# Shaping an antibody Fv against a Chryseobacterium membrane-binding protein

The target is a membrane-binding protein from Chryseobacterium, or possibly one domain of it. The site spans strands rich in aromatic residues and loops bearing several acidic side chains.

Target sequence: MALKIKESELTCNRLDGGGVPIYYHNGSLFTGLVLRYYDTGELFCEEEYKEGYQEGWFRSYHKNGKKYTEYKAHNNVEYDGTYKKWDENGNLMASF

Starting Fv: VH: QVQLQESGPGLVKPSQTLSLTCSFSGFTFPTSRISVGWIRQPSGKGLEWLAYINKYDEKSYNPSLKSRLTISKDTSKNQVSLKITSVTAADTAVYFCARSYAGVVIYWGQGTLVTVSS VL: DIQMTQSTSSLSASVGDRVTITCRASQRIDRMLAWYQQKPGKAVKLLIYYASSLLSGVPSRFSGSGSGTDYTLTISSLQQEDFATYFCQQNFDDPLTFGQGTKLEIK

A model of the two together, with the target as the first chain:
């Protein structure tokens, strides 16, 4: 049930206590899926939000469409043990 | 509230190693997209990014200076440190600690002047 | 490395003027561009990120625009406190790089 929008449609006029942005859409705290694209049109990242805060997965992609990074967050805070990073060939480079 | 405080030697002789420490309070690294790093500004000149480090000790260095730079963090002390080896007069600058989100500097320290002089 | 160029190093204007400061990237940076204000004796301040997103507490007379390689910072009605040096910075790719700065002087 995620509203999907581009990051350019969000506003950030507040930061949380750690300096992480809190996002709004049309004057309200955003709930949904944020999408950002490379200038050439490929999906760069997708990030789940609830009430302006990161809630769920952040995933980013290389231009070739393979996964680049991911982590899961609750209330703008990354869960331990969820971070992964891959190279352009799909090889795992980091896992924490 | 996040605060950043630089600590440095003030004066360093040529050929020595410059050591800088940034102490911070508030959140340390709530996500991997947060980084702490260093930016410098020679007098009357522009800003030059030096290095940053994230939650998982993933490091990025300015390639023009990489052979002389070492960034590290001590999470138990909420500190990030930078060393620059073999300094010359060209390394004289104000050095800023910088806390970034996704590569955008959100918080800047006030800066500490380091002068390289005999 | 992505070179950021602010072609104007110094700009003079009067209170009330509309001022535009430009920034050009050596390649497309997908609007991953921030603007900073530096005043003597004060900490550097973030004004705008993602080319056009105004940070809380920054006066609404500041705005950012642009895409691809060409970006601008606009002050719609210059105030005396806006005397400062303004830097653009790309966060598209490492190394993070800054423009040379544009010093805004009040006539």
């Amino acid at each position: 049930m995620a509203l999907k929008i581009k990051e350019s449609e969000l506003t950030c006029n507040r930061l949380d206590g750690g300096g992480v942005p809190i996002y709004y859409h049309n004057g309200s705290l955003f709930t949904g899926l944020v999408l950002r694209y490379y200038d050439t049109g490929e999906l760069f990242c997708e990030e789940e939000y609830k009430e302006g805060y990161q809630e769920g997965w952040f995933r980013s992609y290389h231009k070739n469409g393979k996964k680049y990074t991911e982590y899961k967050a609750h209330n703008n805070v990354e869960y331990d043990g969820t971070y992964k990073k891959w190279d352009e060939n799909g090889n795992l480079m980091a896992s924490f | 509230q996040v605060q950043l405080q630089e600590s440095g030697p003030g004066l360093v002789k040529p050929s020595q190693t410059l050591s800088l420490t940034c102490s911070f309070s508030g959140f340390t690294f709530p996500t991997s997209r947060i980084s702490v790093g260093w930016i410098r500004q020679p007098s009357g000149k522009g800003l030059e990014w030096l290095a940053y480090i994230n939650k998982y000790d993933e490091k990025s260095y300015n390639p023009s200076l990489k052979s002389r730079l070492t960034i590290s963090k001590d999470t138990s002390k909420n500190q990030v440190s930078l060393k620059i080896t073999s300094v010359t007069a060209a390394d004289t600058a104000v050095y800023f600690c910088a806390r970034s989100y996704a590569g955008v500097v959100i918080y800047w320290g006030q800066g500490t002047l380091v002068t390289v002089s005999s | 490395d992505i070179q950021m160029t602010q072609s104007t190093s110094s700009l003079s204007a009067s209170v009330g003027d509309r001022v535009t400061i430009t920034c050009r990237a050596s390649q497309r940076i997908d609007r991953m561009l921030a603007w900073y204000q530096q005043k003597p004796g004060k900490a550097v301040k973030l004004l705008i990120y993602y080319a056009s997103s105004l940070l809380s507490g920054v006066p609404s007379r500041f705005s950012g625009s642009g895409s691809g390689t060409d970006y601008t910072l606009t002050i719609s009605s210059l105030q005396q406190e806006d005397f400062a040096t303004y830097f653009c910075q790309q966060n598209f790719d490492d190394p993070l790089t800054f423009g040379q700065g544009t010093k805004l002087e009040i006539k």

All structures and binding effects here are computed, and nothing has been measured. Binder residues are labelled heavy or light, and all others belong to the target. Numbering runs sequentially along each chain. Each round alters the working design, the best so far, and is judged against it.

## Round 1: heavy Y101W

Problem: Heavy Y101, in CDR-H3, rests against the target's V20 and P21. What does tryptophan's larger ring do here?

Solution: The prediction hardly moves, so tyrosine stays. Tryptophan meets the same residues, suggesting that the smaller ring already covers this nonpolar patch.

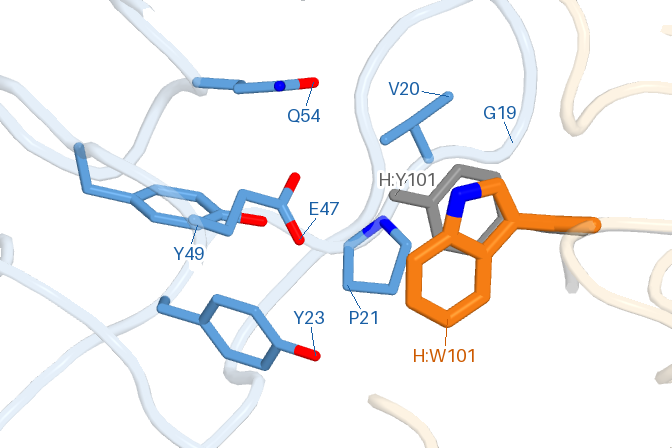
Heavy Y101W, with the old side chain gray, the new one orange, and target residues including V20 and P21 blue. The close-ups each come from a single predicted structure, whose polar contacts are dashed; the text follows the consensus of the predictions, so the two can differ.

## Round 2: light R28Y

Problem: Light R28, in CDR-L1, forms a salt bridge with the target's D39. What happens with an uncharged tyrosine?

Solution: The designs come out level in silico, and arginine remains. Tyrosine only grazes D39, while light Y50 gains hydrogen bonds to the target's E7 and Y23. Either the bridge matters little or gains elsewhere offset it.

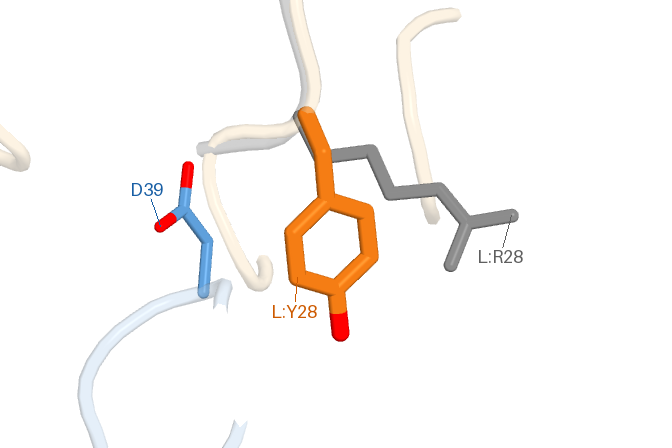
Light R28Y near target D39, with the old binder overlaid on the new pose.

## Round 3: light D30T

Problem: Light D30, also in CDR-L1, touches the target's Y38 and acidic D39, hydrogen bonding to the latter's backbone. How does threonine compare?

Solution: It comes out ahead in the prediction and joins the working design. Threonine keeps the Y38 contact and that hydrogen bond, and its own backbone now bonds to D39. Relief of repulsion between neighboring carboxylates is a likely reason.

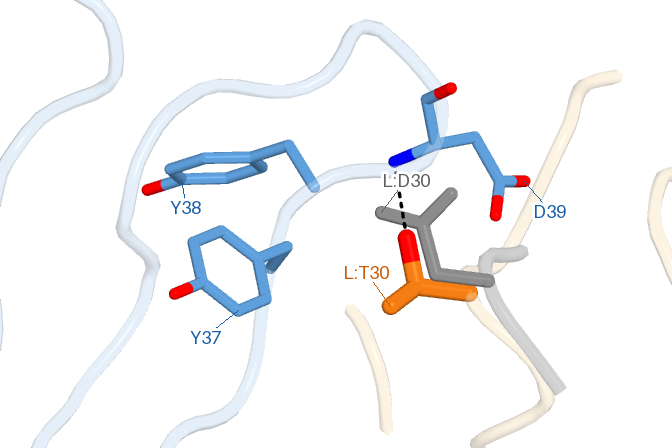
Light D30T beside target Y37, Y38 and D39.

## Round 4: heavy R33I

Problem: Heavy R33, in CDR-H1, makes a salt bridge to the target's E47, lies against F58 and hydrogen bonds to Y71. How does isoleucine fare among these partners?

Solution: It underperforms by a wide margin in silico and is dropped. Isoleucine merely brushes Y71. It probably lacks both the reach to cover the rings and the charge to complement E47.

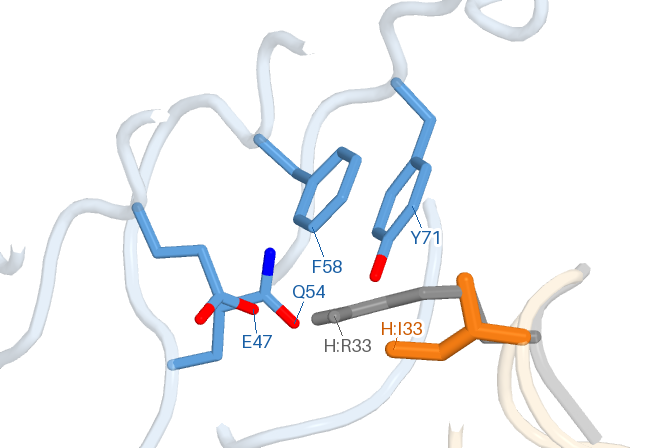
Heavy R33I among target E47, Q54, F58 and Y71.

## Round 5: light T30Q

Problem: Light T30 touches the target's Y38 and hydrogen bonds with D39. What about glutamine, also neutral and polar, but longer?

Solution: The calculation disfavors it, so threonine stays. Glutamine contacts both residues and still bonds to the D39 backbone, but the bond from its own backbone disappears. A long, flexible side chain may be harder to settle here.

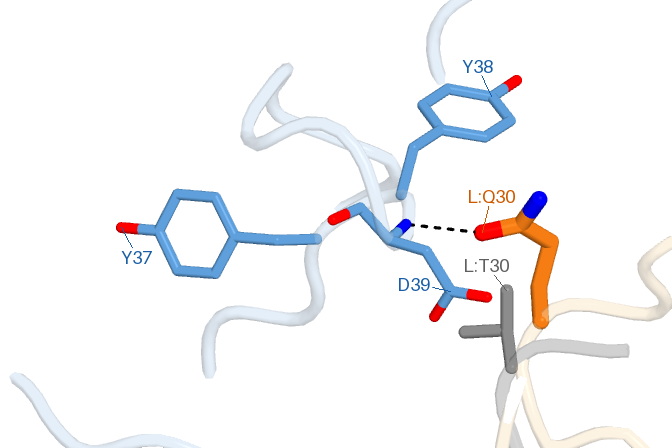
Light T30Q with target Y37, Y38 and D39.

## Round 6: heavy T31N and light R28N

Problem: Heavy T31, in CDR-H1, sits against the target's Y71 and E78, while light R28 pairs with D39. What if both become asparagine?

Solution: This variant is less likely to bind, by the model, and is set aside. Heavy N31 keeps Y71 but trades E78 for a hydrogen bond to the N76 backbone. Light N28 loses the salt bridge, and light T30 its bonds to D39. Either set of losses could be responsible.

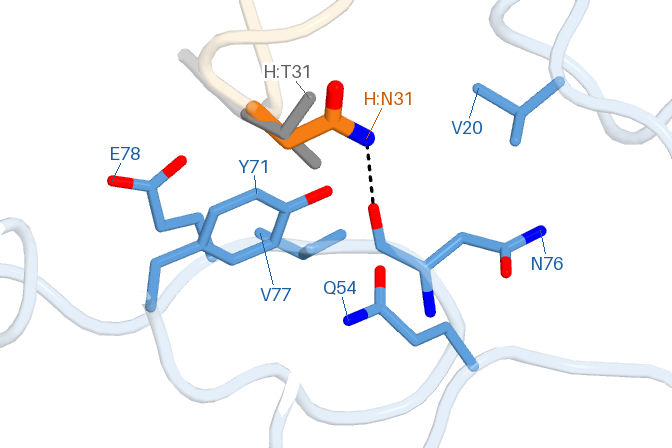
Heavy T31N near target Y71, N76, V77 and E78.

## Round 7: light Y50V

Problem: Light Y50, in CDR-L2, leans on E7 in a target helix. What follows from exchanging the ring for valine?

Solution: The design falls behind in the prediction, and tyrosine is retained. Valine scarcely reaches E7, and light T30 loses its hydrogen bonds with D39. The short, branched side chain may alter how the light chain sits.

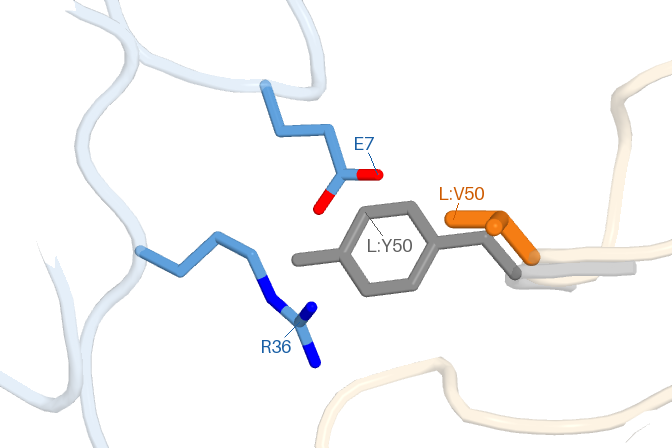
Light Y50V with target E7 and R36.

## Round 8: heavy A102D

Problem: Heavy A102, in CDR-H3, has no lasting contact with the target. Does placing a negative charge here matter?

Solution: Aspartate outperforms alanine in silico and is carried forward. It makes only glancing contact with the target's R36, while heavy R33 settles against Y71. Attraction to the positive R36 is plausible, though such sparse contacts do not fully explain the gain.

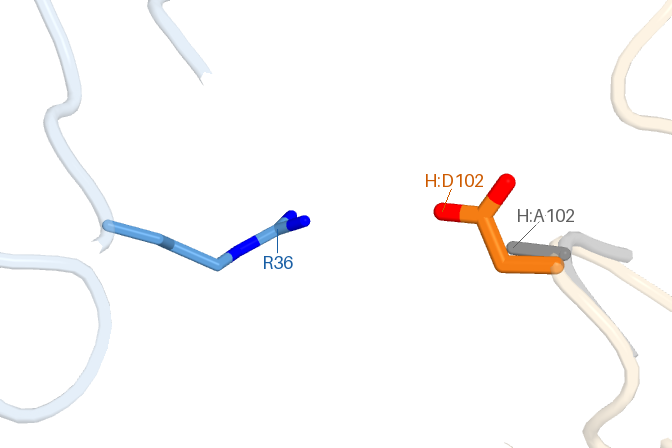
Heavy A102D near target R36.

## Round 9: heavy P30T and heavy S32N

Problem: In CDR-H1, heavy P30 touches the target's V77 and bonds backbone to backbone with E78. Heavy S32 hydrogen bonds to E78 and touches Y83. What do threonine and asparagine do in their places?

Solution: The calculation favors the pair, and both are kept. Heavy T30 preserves proline's contacts, while heavy N32 adds close contact with Y71 and E78. Heavy T31 now hydrogen bonds to E78, heavy F27 reaches G18, and heavy R99 bonds to the G19 backbone. The loop may seat more snugly, but neither change can be credited alone.

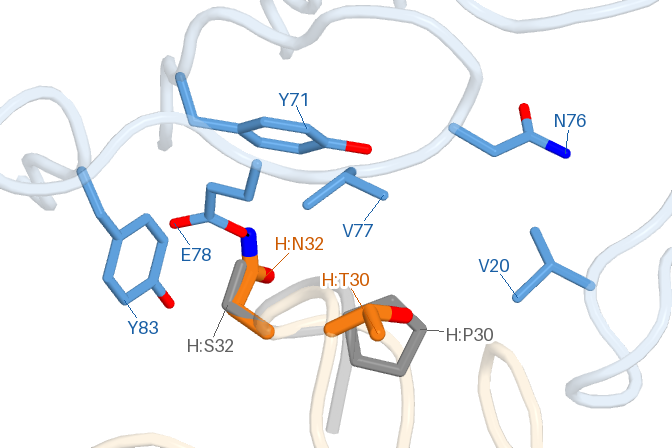
Heavy S32N and heavy P30T among target Y71, V77, E78 and Y83.

## Round 10: heavy N32L

Problem: Heavy N32 contacts the target's Y71 and Y83 and bonds to E78 through both backbone and side chain. How does leucine, similar in size but nonpolar, compare?

Solution: By the model, it is far less likely to bind, so asparagine stays. Leucine touches Q54, Y71, N76 and E78 but gives up Y83 and the hydrogen bonds. Covering a carboxylate while removing its partners is probably costly.

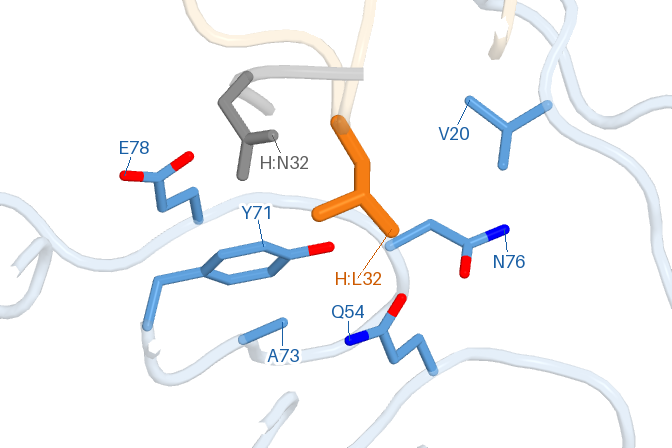
Heavy N32L near target Q54, Y71, N76 and E78, with the old binder overlaid on the new pose.

## Round 11: heavy Y56V

Problem: Heavy Y56, in CDR-H2, lies against the target's E78, Y83 and F96 and hydrogen bonds to E78. What happens with valine?

Solution: Valine underperforms in silico and is not kept. Of those partners it retains only F96. A salt bridge appears between heavy K55 and the target's D80, but apparently cannot make up for the ring's broad contact.

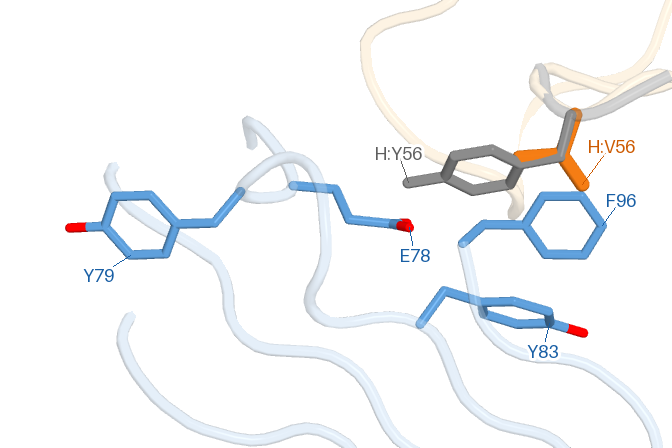
Heavy Y56V beside target E78, Y79, Y83 and F96.

## Round 12: light T30P and light Y49G

Problem: Light T30 touches the target's Y38 and bonds with D39. Light Y49, in the framework, contacts the target's C12 and bonds to its backbone. What do proline and glycine do here?

Solution: The calculation finds little difference, and neither is adopted. Proline rests on D39 without hydrogen bonds, and glycine makes no stable contact. The contacts do not explain why these losses are tolerated.

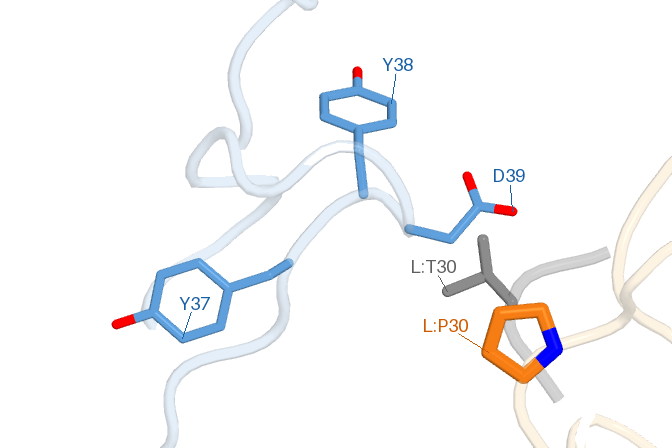
Light T30P next to target Y37, Y38 and D39.

## Round 13: heavy R33F

Problem: Heavy R33 lies along the target's F58 and Y71, bonding to Y71 and pairing with E47. How does an aromatic ring fare here?

Solution: It is strongly disfavored by the calculation, so arginine remains. Phenylalanine still meets both rings but loses the salt bridge and hydrogen bond. A new bridge from heavy D102 to the target's R36 does not rescue it. Taken with isoleucine, this suggests that arginine's polar interactions are central.

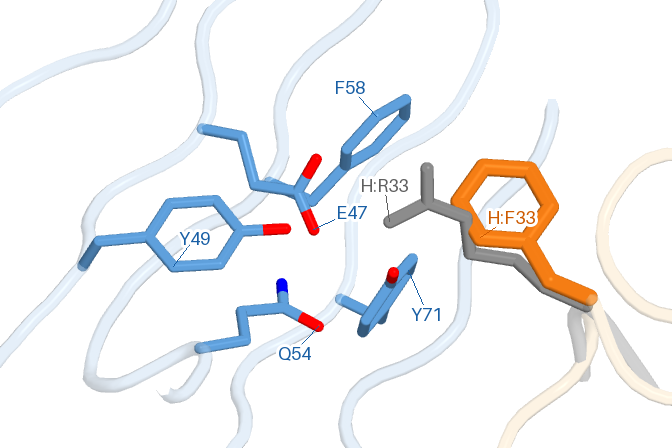
Heavy R33F among target E47, Y49, F58 and Y71.

## Round 14: light F92M

Problem: Light F92, in CDR-L3, touches the target's Y38. What does a flexible methionine do instead?

Solution: Predicted binding is about the same, and phenylalanine stays. Methionine finds no lasting partner, and light M32 parts from the target's F44, so these contacts seem to contribute little.

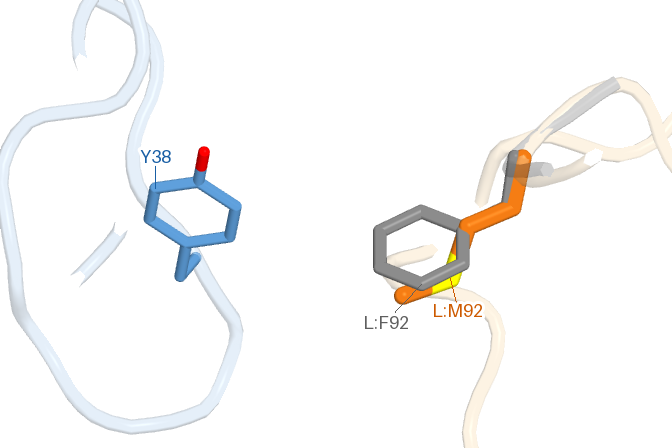
Light F92M near target Y38.

## Round 15: heavy T30S and heavy N32S

Problem: Heavy T30 meets the target's V77 and the E78 backbone, while heavy N32 engages Y71, E78 and Y83. What if both shrink to serine?

Solution: The prediction is essentially a tie, leaving the working design unchanged. Heavy S30 keeps threonine's contacts. Heavy S32 covers less surface but retains Y83 and the hydrogen bonds to E78, which may matter more than bulk. New bonds elsewhere, including heavy T31 to the target's Y71, could also compensate.

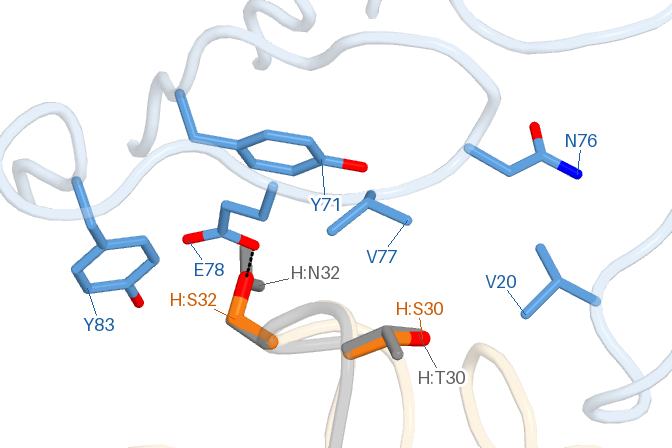
Heavy N32S and heavy T30S with target Y71, V77, E78 and Y83.

## Round 16: heavy N32S and light T30S

Problem: Heavy N32 hydrogen bonds with the target's E78, and light T30 with D39. How does serine fare at both acidic spots?

Solution: The variant runs even in silico and is not adopted. Both serines preserve those hydrogen bonds, suggesting that a small polar residue is enough at each position.

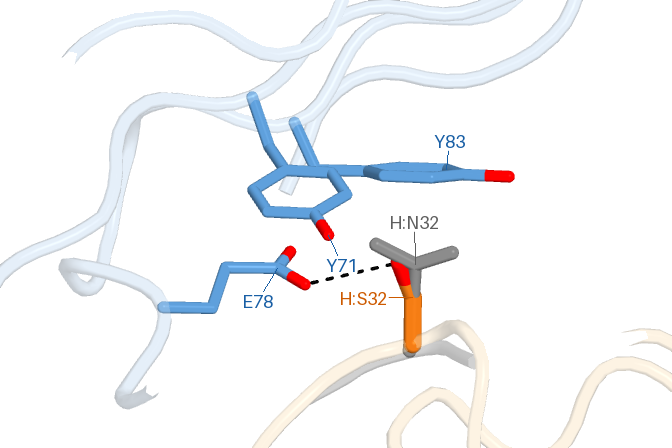
Heavy N32S beside target Y71, E78 and Y83.

## Round 17: heavy Y56F and light Y50E

Problem: Heavy Y56 contacts the target's E78, Y83 and F96, with a hydrogen bond to E78. Light Y50 now only skims E7 and R36. What if the first loses its hydroxyl and the second becomes glutamate?

Solution: The model has no clear preference, and both tyrosines stay. Heavy F56 keeps its neighbors without the hydrogen bond, while light E50 sits near the similarly charged E7. Compared with heavy Y56V, this suggests that the ring matters more than its hydroxyl, although paired changes can mask each other.

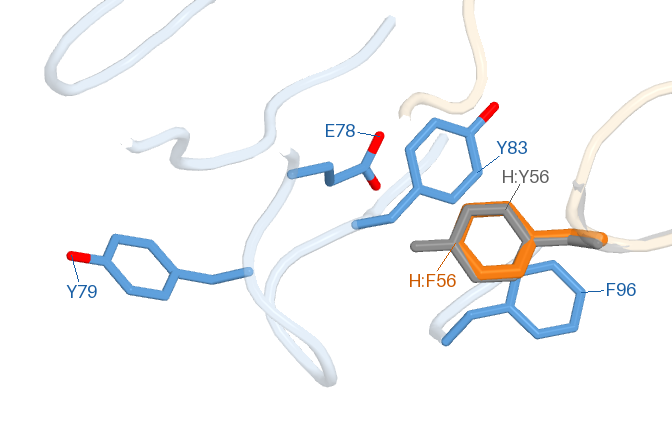
Heavy Y56F with target E78, Y79, Y83 and F96.

## Light D30T with heavy A102D, P30T and S32N

The best design overall is the one reached in round 9, carrying these four changes. It comes out far ahead of the start in the prediction, and its interface is modelled with confidence.

Final Fv: VH: QVQLQESGPGLVKPSQTLSLTCSFSGFTFTTNRISVGWIRQPSGKGLEWLAYINKYDEKSYNPSLKSRLTISKDTSKNQVSLKITSVTAADTAVYFCARSYDGVVIYWGQGTLVTVSS VL: DIQMTQSTSSLSASVGDRVTITCRASQRITRMLAWYQQKPGKAVKLLIYYASSLLSGVPSRFSGSGSGTDYTLTISSLQQEDFATYFCQQNFDDPLTFGQGTKLEIK

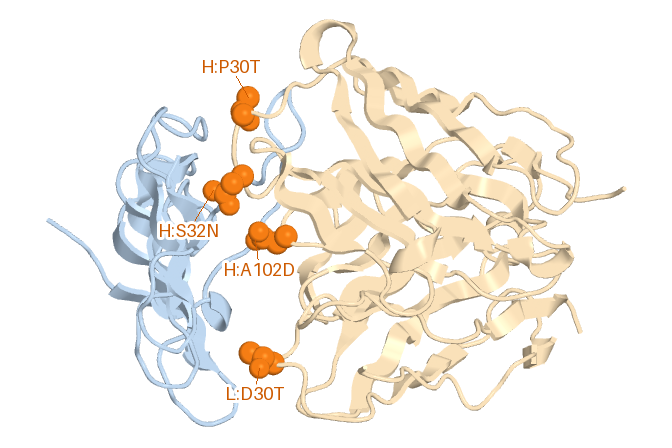
The whole final complex, with the target pale blue, the binder pale orange, and side chains that differ from the start as orange spheres.

What does this target want from a binder? The predictions favor an interface anchored by the heavy chain, where target acids lie among aromatic rings. They prefer arginine at heavy 33, pairing with E47 across F58 and Y71, and a small hydrogen-bonding residue, asparagine or serine, at heavy 32 facing E78. At heavy 56 they favor an aromatic ring spanning E78, Y83 and F96. Heavy 30 bonds through its backbone and appears to accept threonine or serine.

Around this core, the calculation favors aspartate over alanine at heavy 102, near the target's R36, and a compact neutral residue such as threonine at light 30, beside D39. Heavy 101, light 28 and light 92 tolerate the single changes tried.

The predictions argue against aspartate or glutamine at light 30, and against valine at heavy 56 or light 50. Above all, they disfavor nonpolar replacements at heavy 32 and 33, where hydrophobic contact seems unable to replace polar bonds to the target's glutamates.